# Pairing a minibinder with a strand of RelE

An exposed β-strand poses an awkward chemical problem. Its backbone offers hydrogen bonds that any strand could make, so a partner has to recognize it through the surrounding side chains, here a mixture of greasy and charged groups. The target was RelE, the toxin of the bacterial RelE/RelB toxin-antitoxin system.

Target sequence: MSIMTLLPRFVEFVFLPSFERTAEGVLSESDIRELECTLLENPREGPVMRGTGGVRKARAAIEGRGKSGSARVIYLYVEARAKIYFLLCFPKNEQANLTPEQTRRIRMLVAQLEAEE

Starting binder, 63 residues: MTEEERELRAIIREKVPNIPEELVEEIVQRYIEVERKGGTYTVDPVYVGGQPEVVSRVRPAAR

Folding the sequences together gives this model.
């Protein structure tokens, strides 16, 4: 047995249209790649947002596209299917928390995403 | 096996060296499904802490 014989982990990142629209002009492709690496190390790094059905908030560092800083990325990790769904992106200081209405809409979206196979 | 599927498998193996064949088959089926729905699908090796992992990305159709 080779000491290098480990099965590579497979993870699928699903970019929803809402993420594409909100991340445009905020995160570069390089910024997104860095976030992917962070989440590959620990998909549960971001704390769960209350009432969302398991959606998490992660910080993404921003480079080369505006002010130094970070953006908040809203994502869902579905371990059973090895998928990470990118849902929304907010520049730092634009929105601190989801409103109750946003939370309800996200919970409905989560149910839909978890039902899709 | 269609010629398109054969070519896709070859591309995957070239992009992700030492990929297990079980995963190649999963990726092919996923690619077909995503493309049928009008999205785009990519697969790449990614290094995390010096460890190789296989990452796919599904994006919505450009309009």
């Amino acid at each position: 047995m080779s000491i290098m014989t480990l099965l590579p982990r497979f993870v699928e990142f699903v970019f929803l249209p809402s993420f594409e629209r909100t991340a445009e002009g905020v995160l570069s492709e390089s910024d997104i790649r860095e976030l992917e690496c962070t989440l590959l190390e620990n998909p549960r790094e971001g704390p769960v947002m209350r009432g969302t059905g398991g959606v998490r908030k992660a910080r993404a560092a921003i480079e080369g596209r505006g002010k130094s800083g970070s953006a908040r990325v809203i994502y869902l990790y579905v371990e059973a299917r090895a998928k990470i769904y990118f849902l929304l992106c907010f520049p730092k200081n634009e929105q601190a928390n989801l409103t109750p209405e946003q939370t309800r809409r996200i919970r409905m979206l989560v149910a839909q995403l978890e039902a899709e196979e | 096996m269609t010629e398109e599927e054969r070519e896709l498998r070859a591309i995957i193996r070239e992009k992700v060296p030492n990929i297990p064949e079980e995963l190649v088959e999963e990726i092919v089926q996923r690619y077909i499904e995503v493309e049928r729905k009008g999205g785009t699908y990519t697969v790449d090796p990614v290094y995390v802490g010096g460890q190789p992992e296989v990452v796919s990305r599904v994006r919505p159709a450009a309009r």

All structures and binding effects described here were computed, not measured.

In the starting model, the binder's second strand paired with RelE from Arg9 to Phe15. Its second helix lay over RelE Phe10 and Glu12, and its first strand reached the target helix bearing Leu40. Every swap was in the binder, and each mutant was built from and compared with the parent sequence, meaning the best design up to that point.

## The second helix and the strands

For p.Glu26Met, the predicted effect was positive. Both side chains rested against RelE Phe10 from the binder's second helix, so the partner stayed the same while the chemistry changed. A flexible, nonpolar methionine probably suited the aromatic ring better than a carboxylate did. This mutant became the parent sequence.

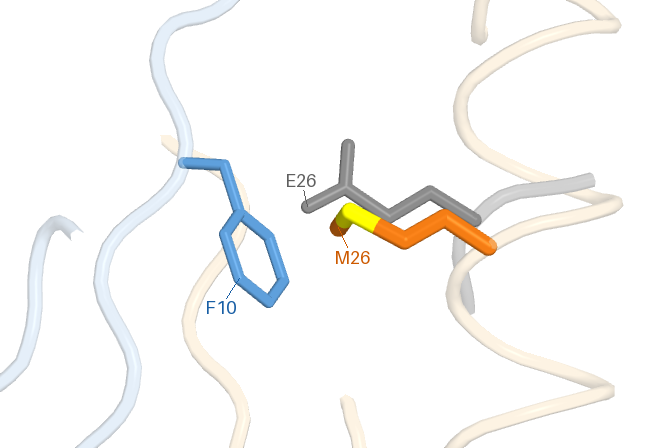
The p.Glu26Met swap beside RelE Phe10, with the old side chain in gray, the new one in orange and the target in blue. Here and below, any dashes link polar atoms that lie close in one sampled model; a bond that most other predictions lack is treated as absent in the text.

The predicted effect of p.Gln51Ile was neutral. Neither residue made lasting contact with RelE from this early position in the second strand, so the added hydrophobic surface apparently had nothing to cover. The parent sequence kept Gln51.

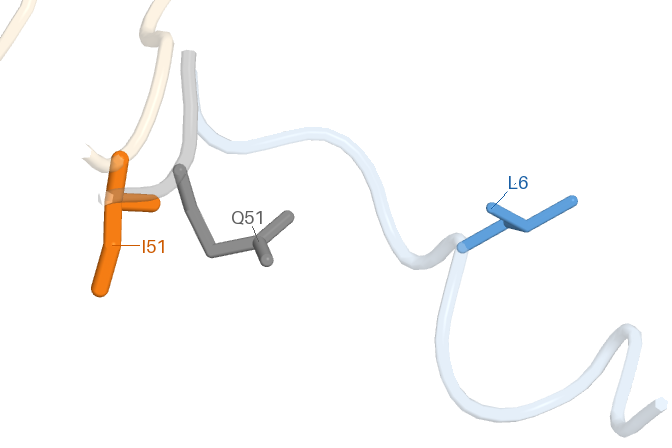
The p.Gln51Ile swap, shown with RelE Leu6.

With p.Arg30Leu/p.Ser56Asn, the predicted effect was strongly negative. Binder Arg30 had formed a salt bridge to RelE Glu12, while Ser56, in the paired strand, had hydrogen-bonded to the same glutamate and touched RelE Phe10. The mutant could not be placed reliably on the target, leaving its new contacts unknown and the blame undivided.

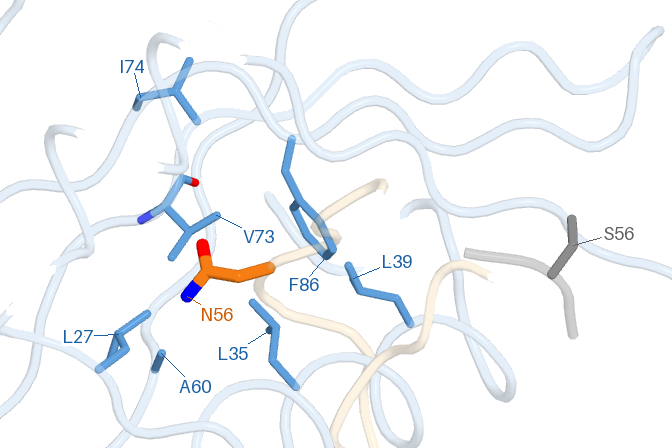
The p.Ser56Asn swap, with the mutant laid onto the earlier design's pose and RelE residues including Leu35, Leu39 and Phe86 drawn.

On its own, p.Arg30Ala had a negative predicted effect. Alanine gave up the salt bridge from the second helix to RelE Glu12 and made no steady contact in return. Arginine had also sat near the like charge of RelE Lys83, but its attraction to the glutamate seems to have outweighed that cost.

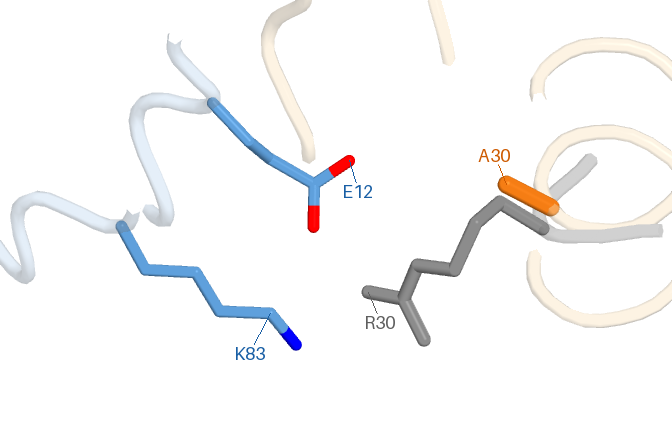
The p.Arg30Ala swap with RelE Glu12 and Lys83.

The pair p.Val48Asn/p.Ser56Leu gave a strongly negative predicted effect. In the first strand, Val48 had leaned on RelE Leu40, whereas asparagine only grazed RelE Glu41. Leu56 kept the backbone pairing but lost serine's hydrogen bond to RelE Glu12, and a new contact between binder Pro52 and RelE Pro8 did not compensate. Either lost hydrophobic packing or crowding at position 56 could have been responsible.

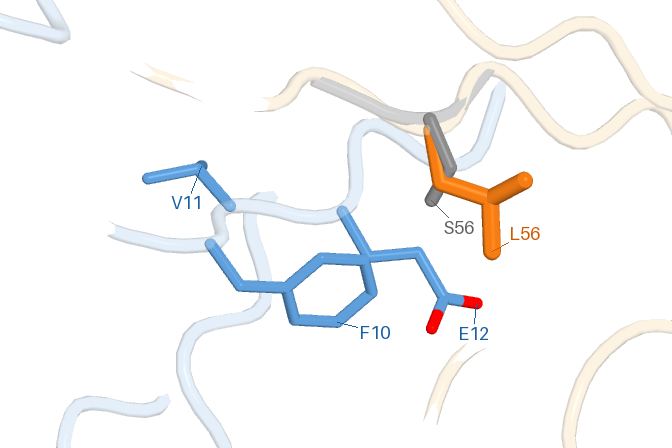
The p.Ser56Leu swap alongside RelE Phe10, Val11 and Glu12.

## The outlying first helix

For p.Glu4Arg/p.Glu14Ala, the predicted effect came out positive. Neither position in the first helix touched RelE steadily before or after, so the contacts offered no explanation. A less negative net charge or a change in helix stability may have mattered, though neither swap was tested alone. Both joined Met26 in the parent sequence.

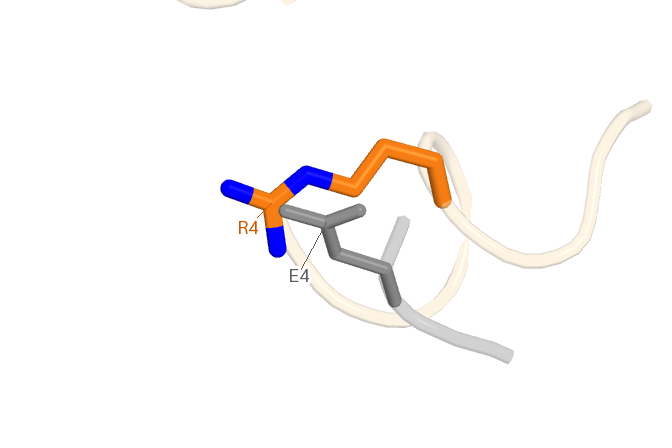
The p.Glu4Arg swap, with no target residue near enough to be drawn.

## The paired strand and its neighbors

The swap p.Val54Ala had a large negative predicted effect. Valine had nestled against RelE Pro8 and Phe10 while its backbone bonded to RelE Arg9 and Val11. Of these partners, alanine retained only Phe10 and Val11, and binder Val48 also came away from RelE Leu40. The branched side chain probably both filled space and held the strand in shape.

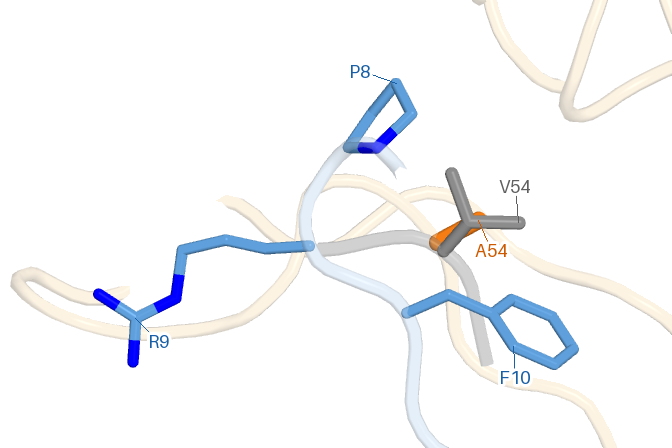
The p.Val54Ala swap with RelE Pro8, Arg9 and Phe10.

Further along the strand, p.Arg57Asp was strongly negative in its predicted effect. Arginine had lain against RelE Phe15 and formed a salt bridge with RelE Glu36, despite the target's nearby Arg33. No dependable pose emerged for the mutant, but a short acid would plausibly lose that packing and repel the glutamate.

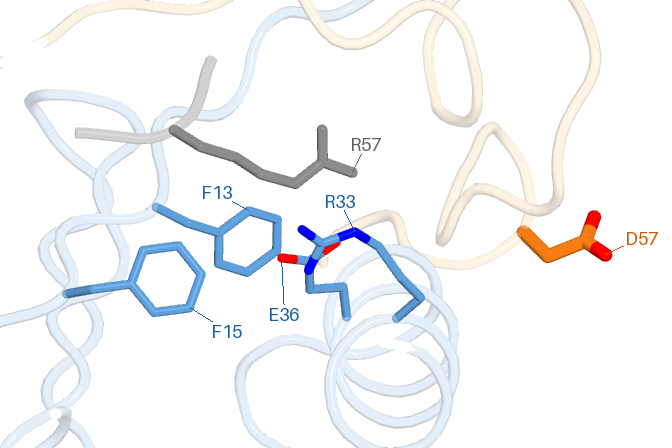
The p.Arg57Asp mutant laid onto the earlier design's pose, with RelE Phe13, Phe15, Arg33 and Glu36.

Combining p.Val48Ile/p.Arg59Asn left predicted binding about the same. Ile48 kept contact with RelE Glu41 but not Leu40. Late in the second strand, Asn59 replaced a salt bridge to RelE Glu20 with a hydrogen bond, gave up packing against RelE Phe15 and removed a like charge near RelE Arg33. Gains and losses may have cancelled, and neither swap was kept.

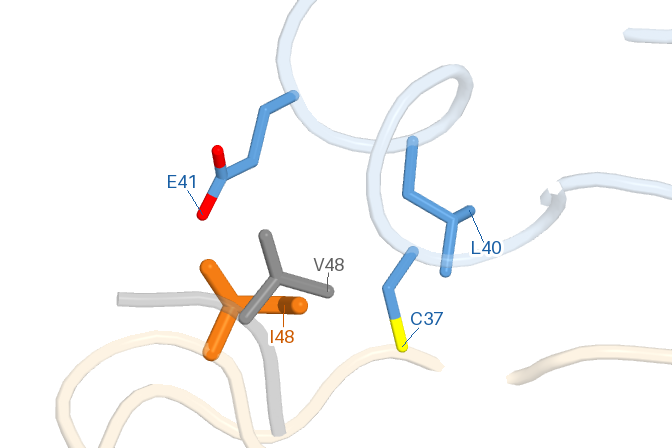
The p.Val48Ile swap near RelE Cys37, Leu40 and Glu41.

In the loop before the second helix, p.Pro20Phe produced a negative predicted effect. Proline had touched RelE Pro8, and phenylalanine reached RelE Leu6 and Leu7 as well, so the contacts did not account for the decline. Proline's rigidity may have been worth more to the loop than the extra coverage.

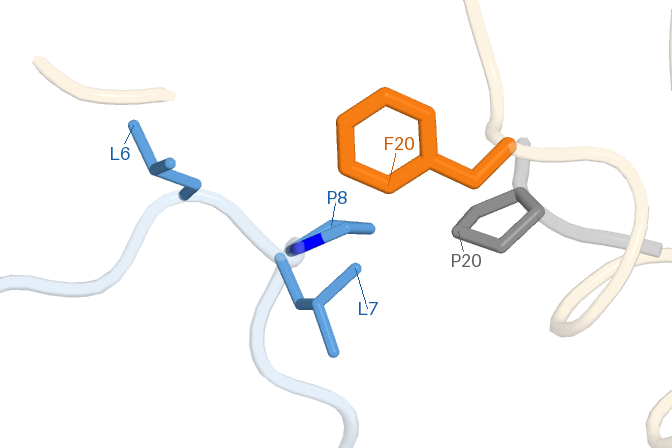
The p.Pro20Phe swap with RelE Leu6, Leu7 and Pro8.

Back in the paired strand, the predicted effect of p.Val55Ala was negative. Valine had spanned RelE Phe13 and Leu40, whereas alanine reached only the phenylalanine, and binder Ser56 lost its hydrogen bond to RelE Glu12. A methyl group was probably too small for this hydrophobic patch between the target's strand and helix.

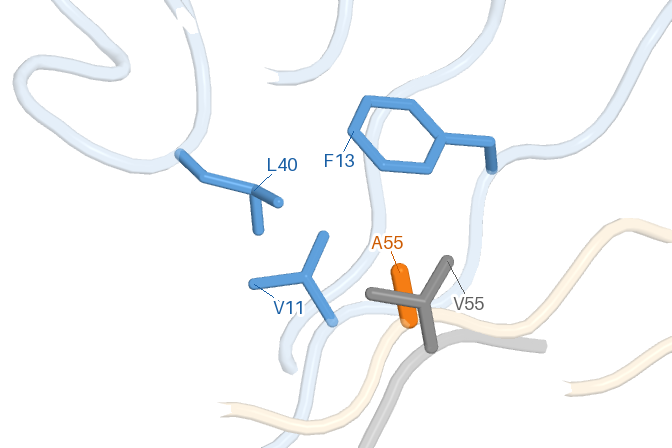
The p.Val55Ala swap among RelE Val11, Phe13 and Leu40.

The mutant p.Val54Gln/p.Arg59Val carried a strongly negative predicted effect. It replaced the valine against RelE Pro8 and Phe10 with a polar residue and removed the charge that had paired with RelE Glu20. The modelled placement was too uncertain to interpret. The earlier alanine result made position 54 a reasonable suspect, without clearing position 59.

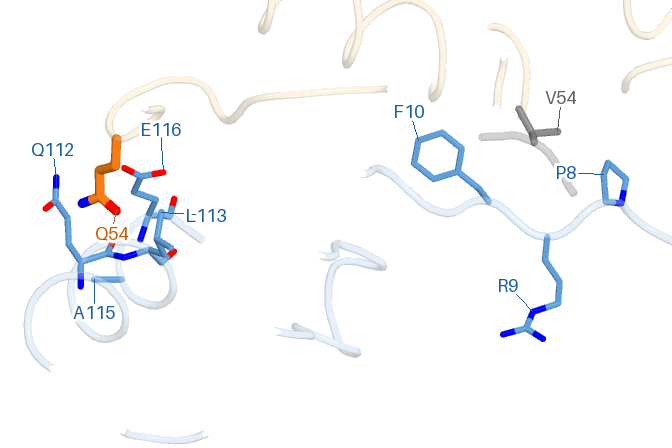
The p.Val54Gln swap, with the mutant laid onto the earlier design's pose and RelE residues including Pro8, Arg9 and Phe10 drawn.

For p.Arg57Gly, the predicted effect was negative. Glycine merely brushed RelE Phe13 and Phe15, and the salt bridge to RelE Glu36 disappeared. Nearby contacts shifted too: binder Asp44 paired with RelE Arg33 and binder Val46 met RelE Cys37, while Val48 lost RelE Leu40 and Ser56 lost its hydrogen bond to RelE Glu12. Glycine cost less than aspartate had, perhaps because it brought no repelling charge.

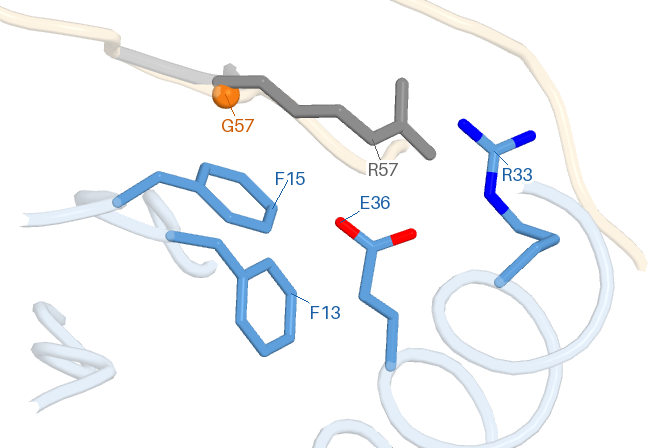
The p.Arg57Gly swap with RelE Phe13, Phe15, Arg33 and Glu36.

Together, p.Met26Gln/p.Arg57Tyr had a large negative predicted effect. Gln26 no longer held steadily against RelE Phe10. Tyr57 lay against RelE Phe13, Phe15 and Glu36 but could not form the salt bridge. A hydrophobic contact and a charge pair thus vanished at once, and their shares could not be separated.

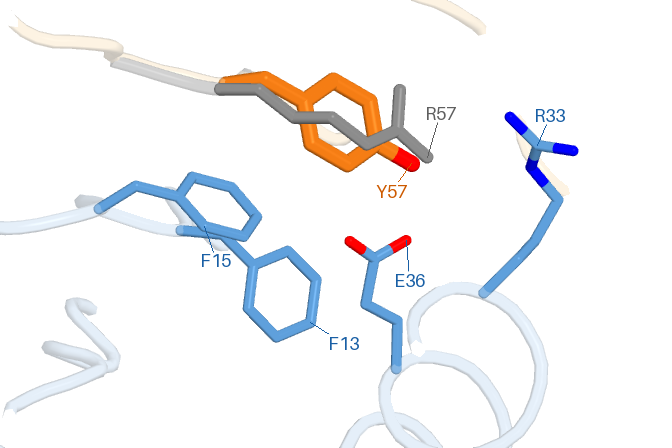
The p.Arg57Tyr swap beside RelE Phe13, Phe15, Arg33 and Glu36.

The predicted effect of p.Leu23Pro/p.Val58Ile was strongly negative. Pro23 still touched RelE Phe10, and Ile58 kept valine's backbone bonds and its contacts with RelE Glu12 and Val14. However, binder Pro20 lost RelE Pro8, and binder Ser56 lost RelE Phe10. Proline may have distorted the second helix, although the isoleucine could also have contributed.

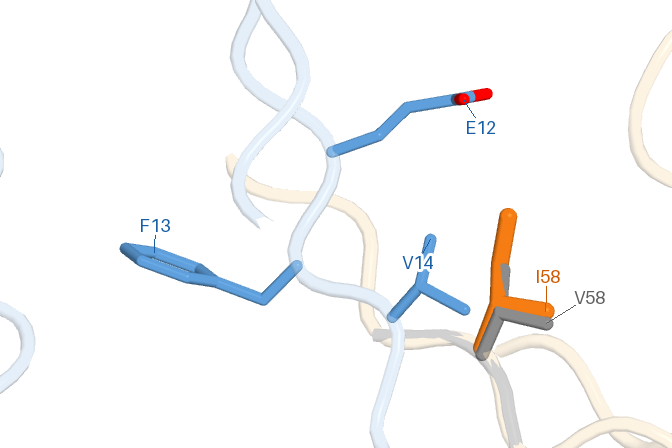
The p.Val58Ile swap with RelE Glu12, Phe13 and Val14.

## The two faces of the paired strand

With p.Glu53Trp, the predicted effect was positive. Glutamate had contacted only RelE Arg9, whereas tryptophan also reached RelE Phe10, Val11 and Leu40. Binder Gln51 now lay against RelE Arg9 and hydrogen-bonded to the backbone of RelE Leu7, and binder Val48 gained RelE Cys37. The broad indole probably buried enough nonpolar surface to outweigh the loss of the hydrogen bond from binder Ser56 to RelE Glu12. Trp53 entered the parent sequence.

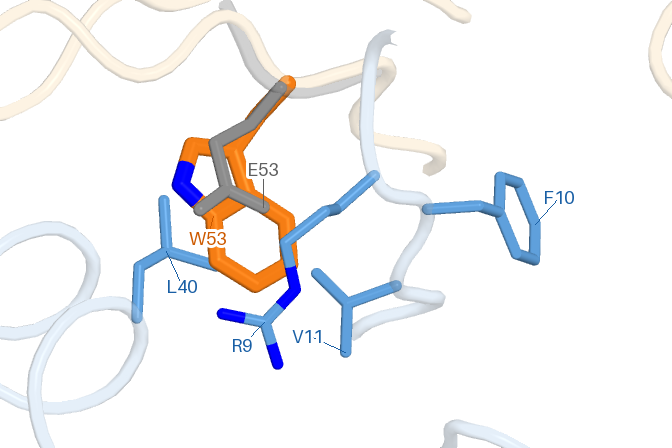
The p.Glu53Trp swap with RelE Arg9, Phe10, Val11 and Leu40.

On the strand's opposite face, p.Ser56Ile/p.Val58Trp had a negative predicted effect. Backbone pairing survived, but Trp58 found no partners beyond valine's, and Ile56 lost contact with RelE Phe10. In the binder's second helix, Ile27 and Arg30 stopped packing against RelE Phe10 and Glu12, respectively. Added bulk from either swap may have nudged that helix aside.

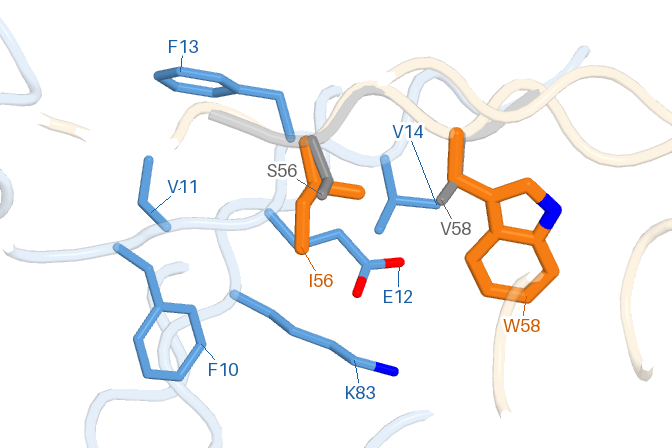
The p.Ser56Ile/p.Val58Trp swaps with RelE Phe10 through Val14 and Lys83.

Taken alone, p.Ser56Tyr gave a strongly negative predicted effect. Tyrosine, like serine, touched RelE Phe10 and Glu12 and kept the backbone bonds to RelE Val11 and Phe13, so the contacts did not reveal the cause. Every mutant with a larger residue here had fared poorly, which suggested limited room, although only this one isolated the position.

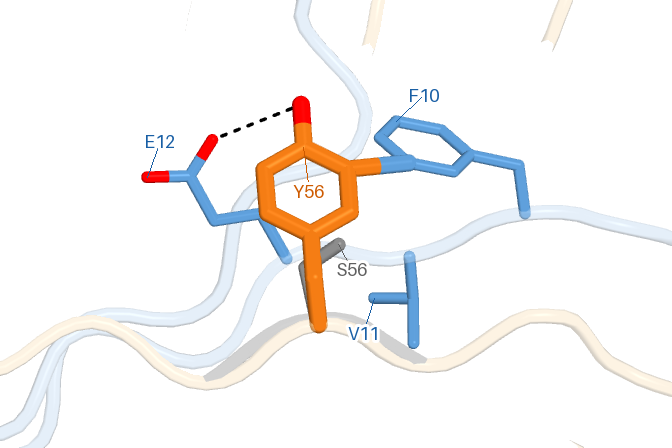
The p.Ser56Tyr swap beside RelE Phe10, Val11 and Glu12.

For p.Trp53Glu/p.Val58Asn, the predicted effect was negative. Glu53 formed a salt bridge with RelE Arg9, but the indole's wider packing and the contacts of binder Gln51 were gone. Asn58 added a hydrogen bond to RelE Glu12, against which binder Tyr41 now packed in place of Arg30. Undoing the tryptophan swap could have explained the decline by itself, so the role of Asn58 remained uncertain.

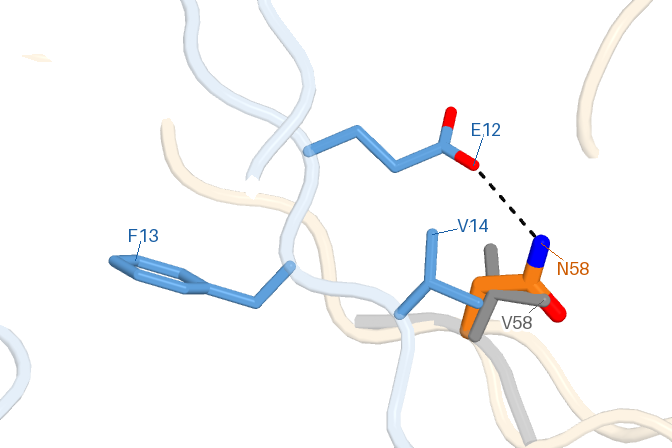
The p.Val58Asn swap with RelE Glu12, Phe13 and Val14.

## The whole interface

The best design overall carried p.Glu4Arg/p.Glu14Ala/p.Glu26Met/p.Glu53Trp. Relative to the start, the predicted effect was strongly positive, and the interface was modelled with confidence.

Final binder: MTERERELRAIIRAKVPNIPEELVEMIVQRYIEVERKGGTYTVDPVYVGGQPWVVSRVRPAAR

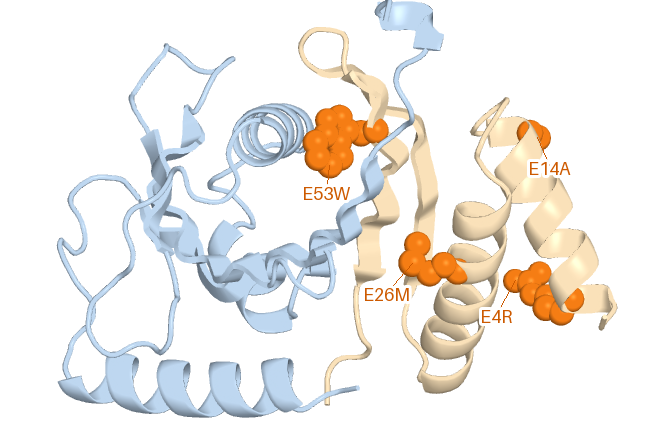
The whole final complex, with RelE in pale blue, the binder in pale orange and the side chains that differ from the start as orange spheres.

The predictions favored a binder strand paired with RelE from Arg9 to Phe15, with side chains sized to their surroundings. On one face, a large aromatic at binder position 53 and valine at 55 covered the patch around RelE Val11, Phe13 and Leu40, while arginine at 57 reached RelE Glu36. On the other, they favored valine at 54 and a small serine at 56. Valine also remained at 58, though it was never varied alone. From the second helix, nonpolar residues at 23, 26 and 27 surrounded RelE Phe10, and arginine at 30 paired with RelE Glu12.

The predictions argued against trimming the binder's valines at 54 and 55, enlarging Ser56, exchanging the loop's Pro20 for phenylalanine, or removing the arginines at 30 and 57, especially by placing an acid at 57. Added bulk was favored at position 53, where it reached more of the target's nonpolar surface while the strand pairing stayed intact.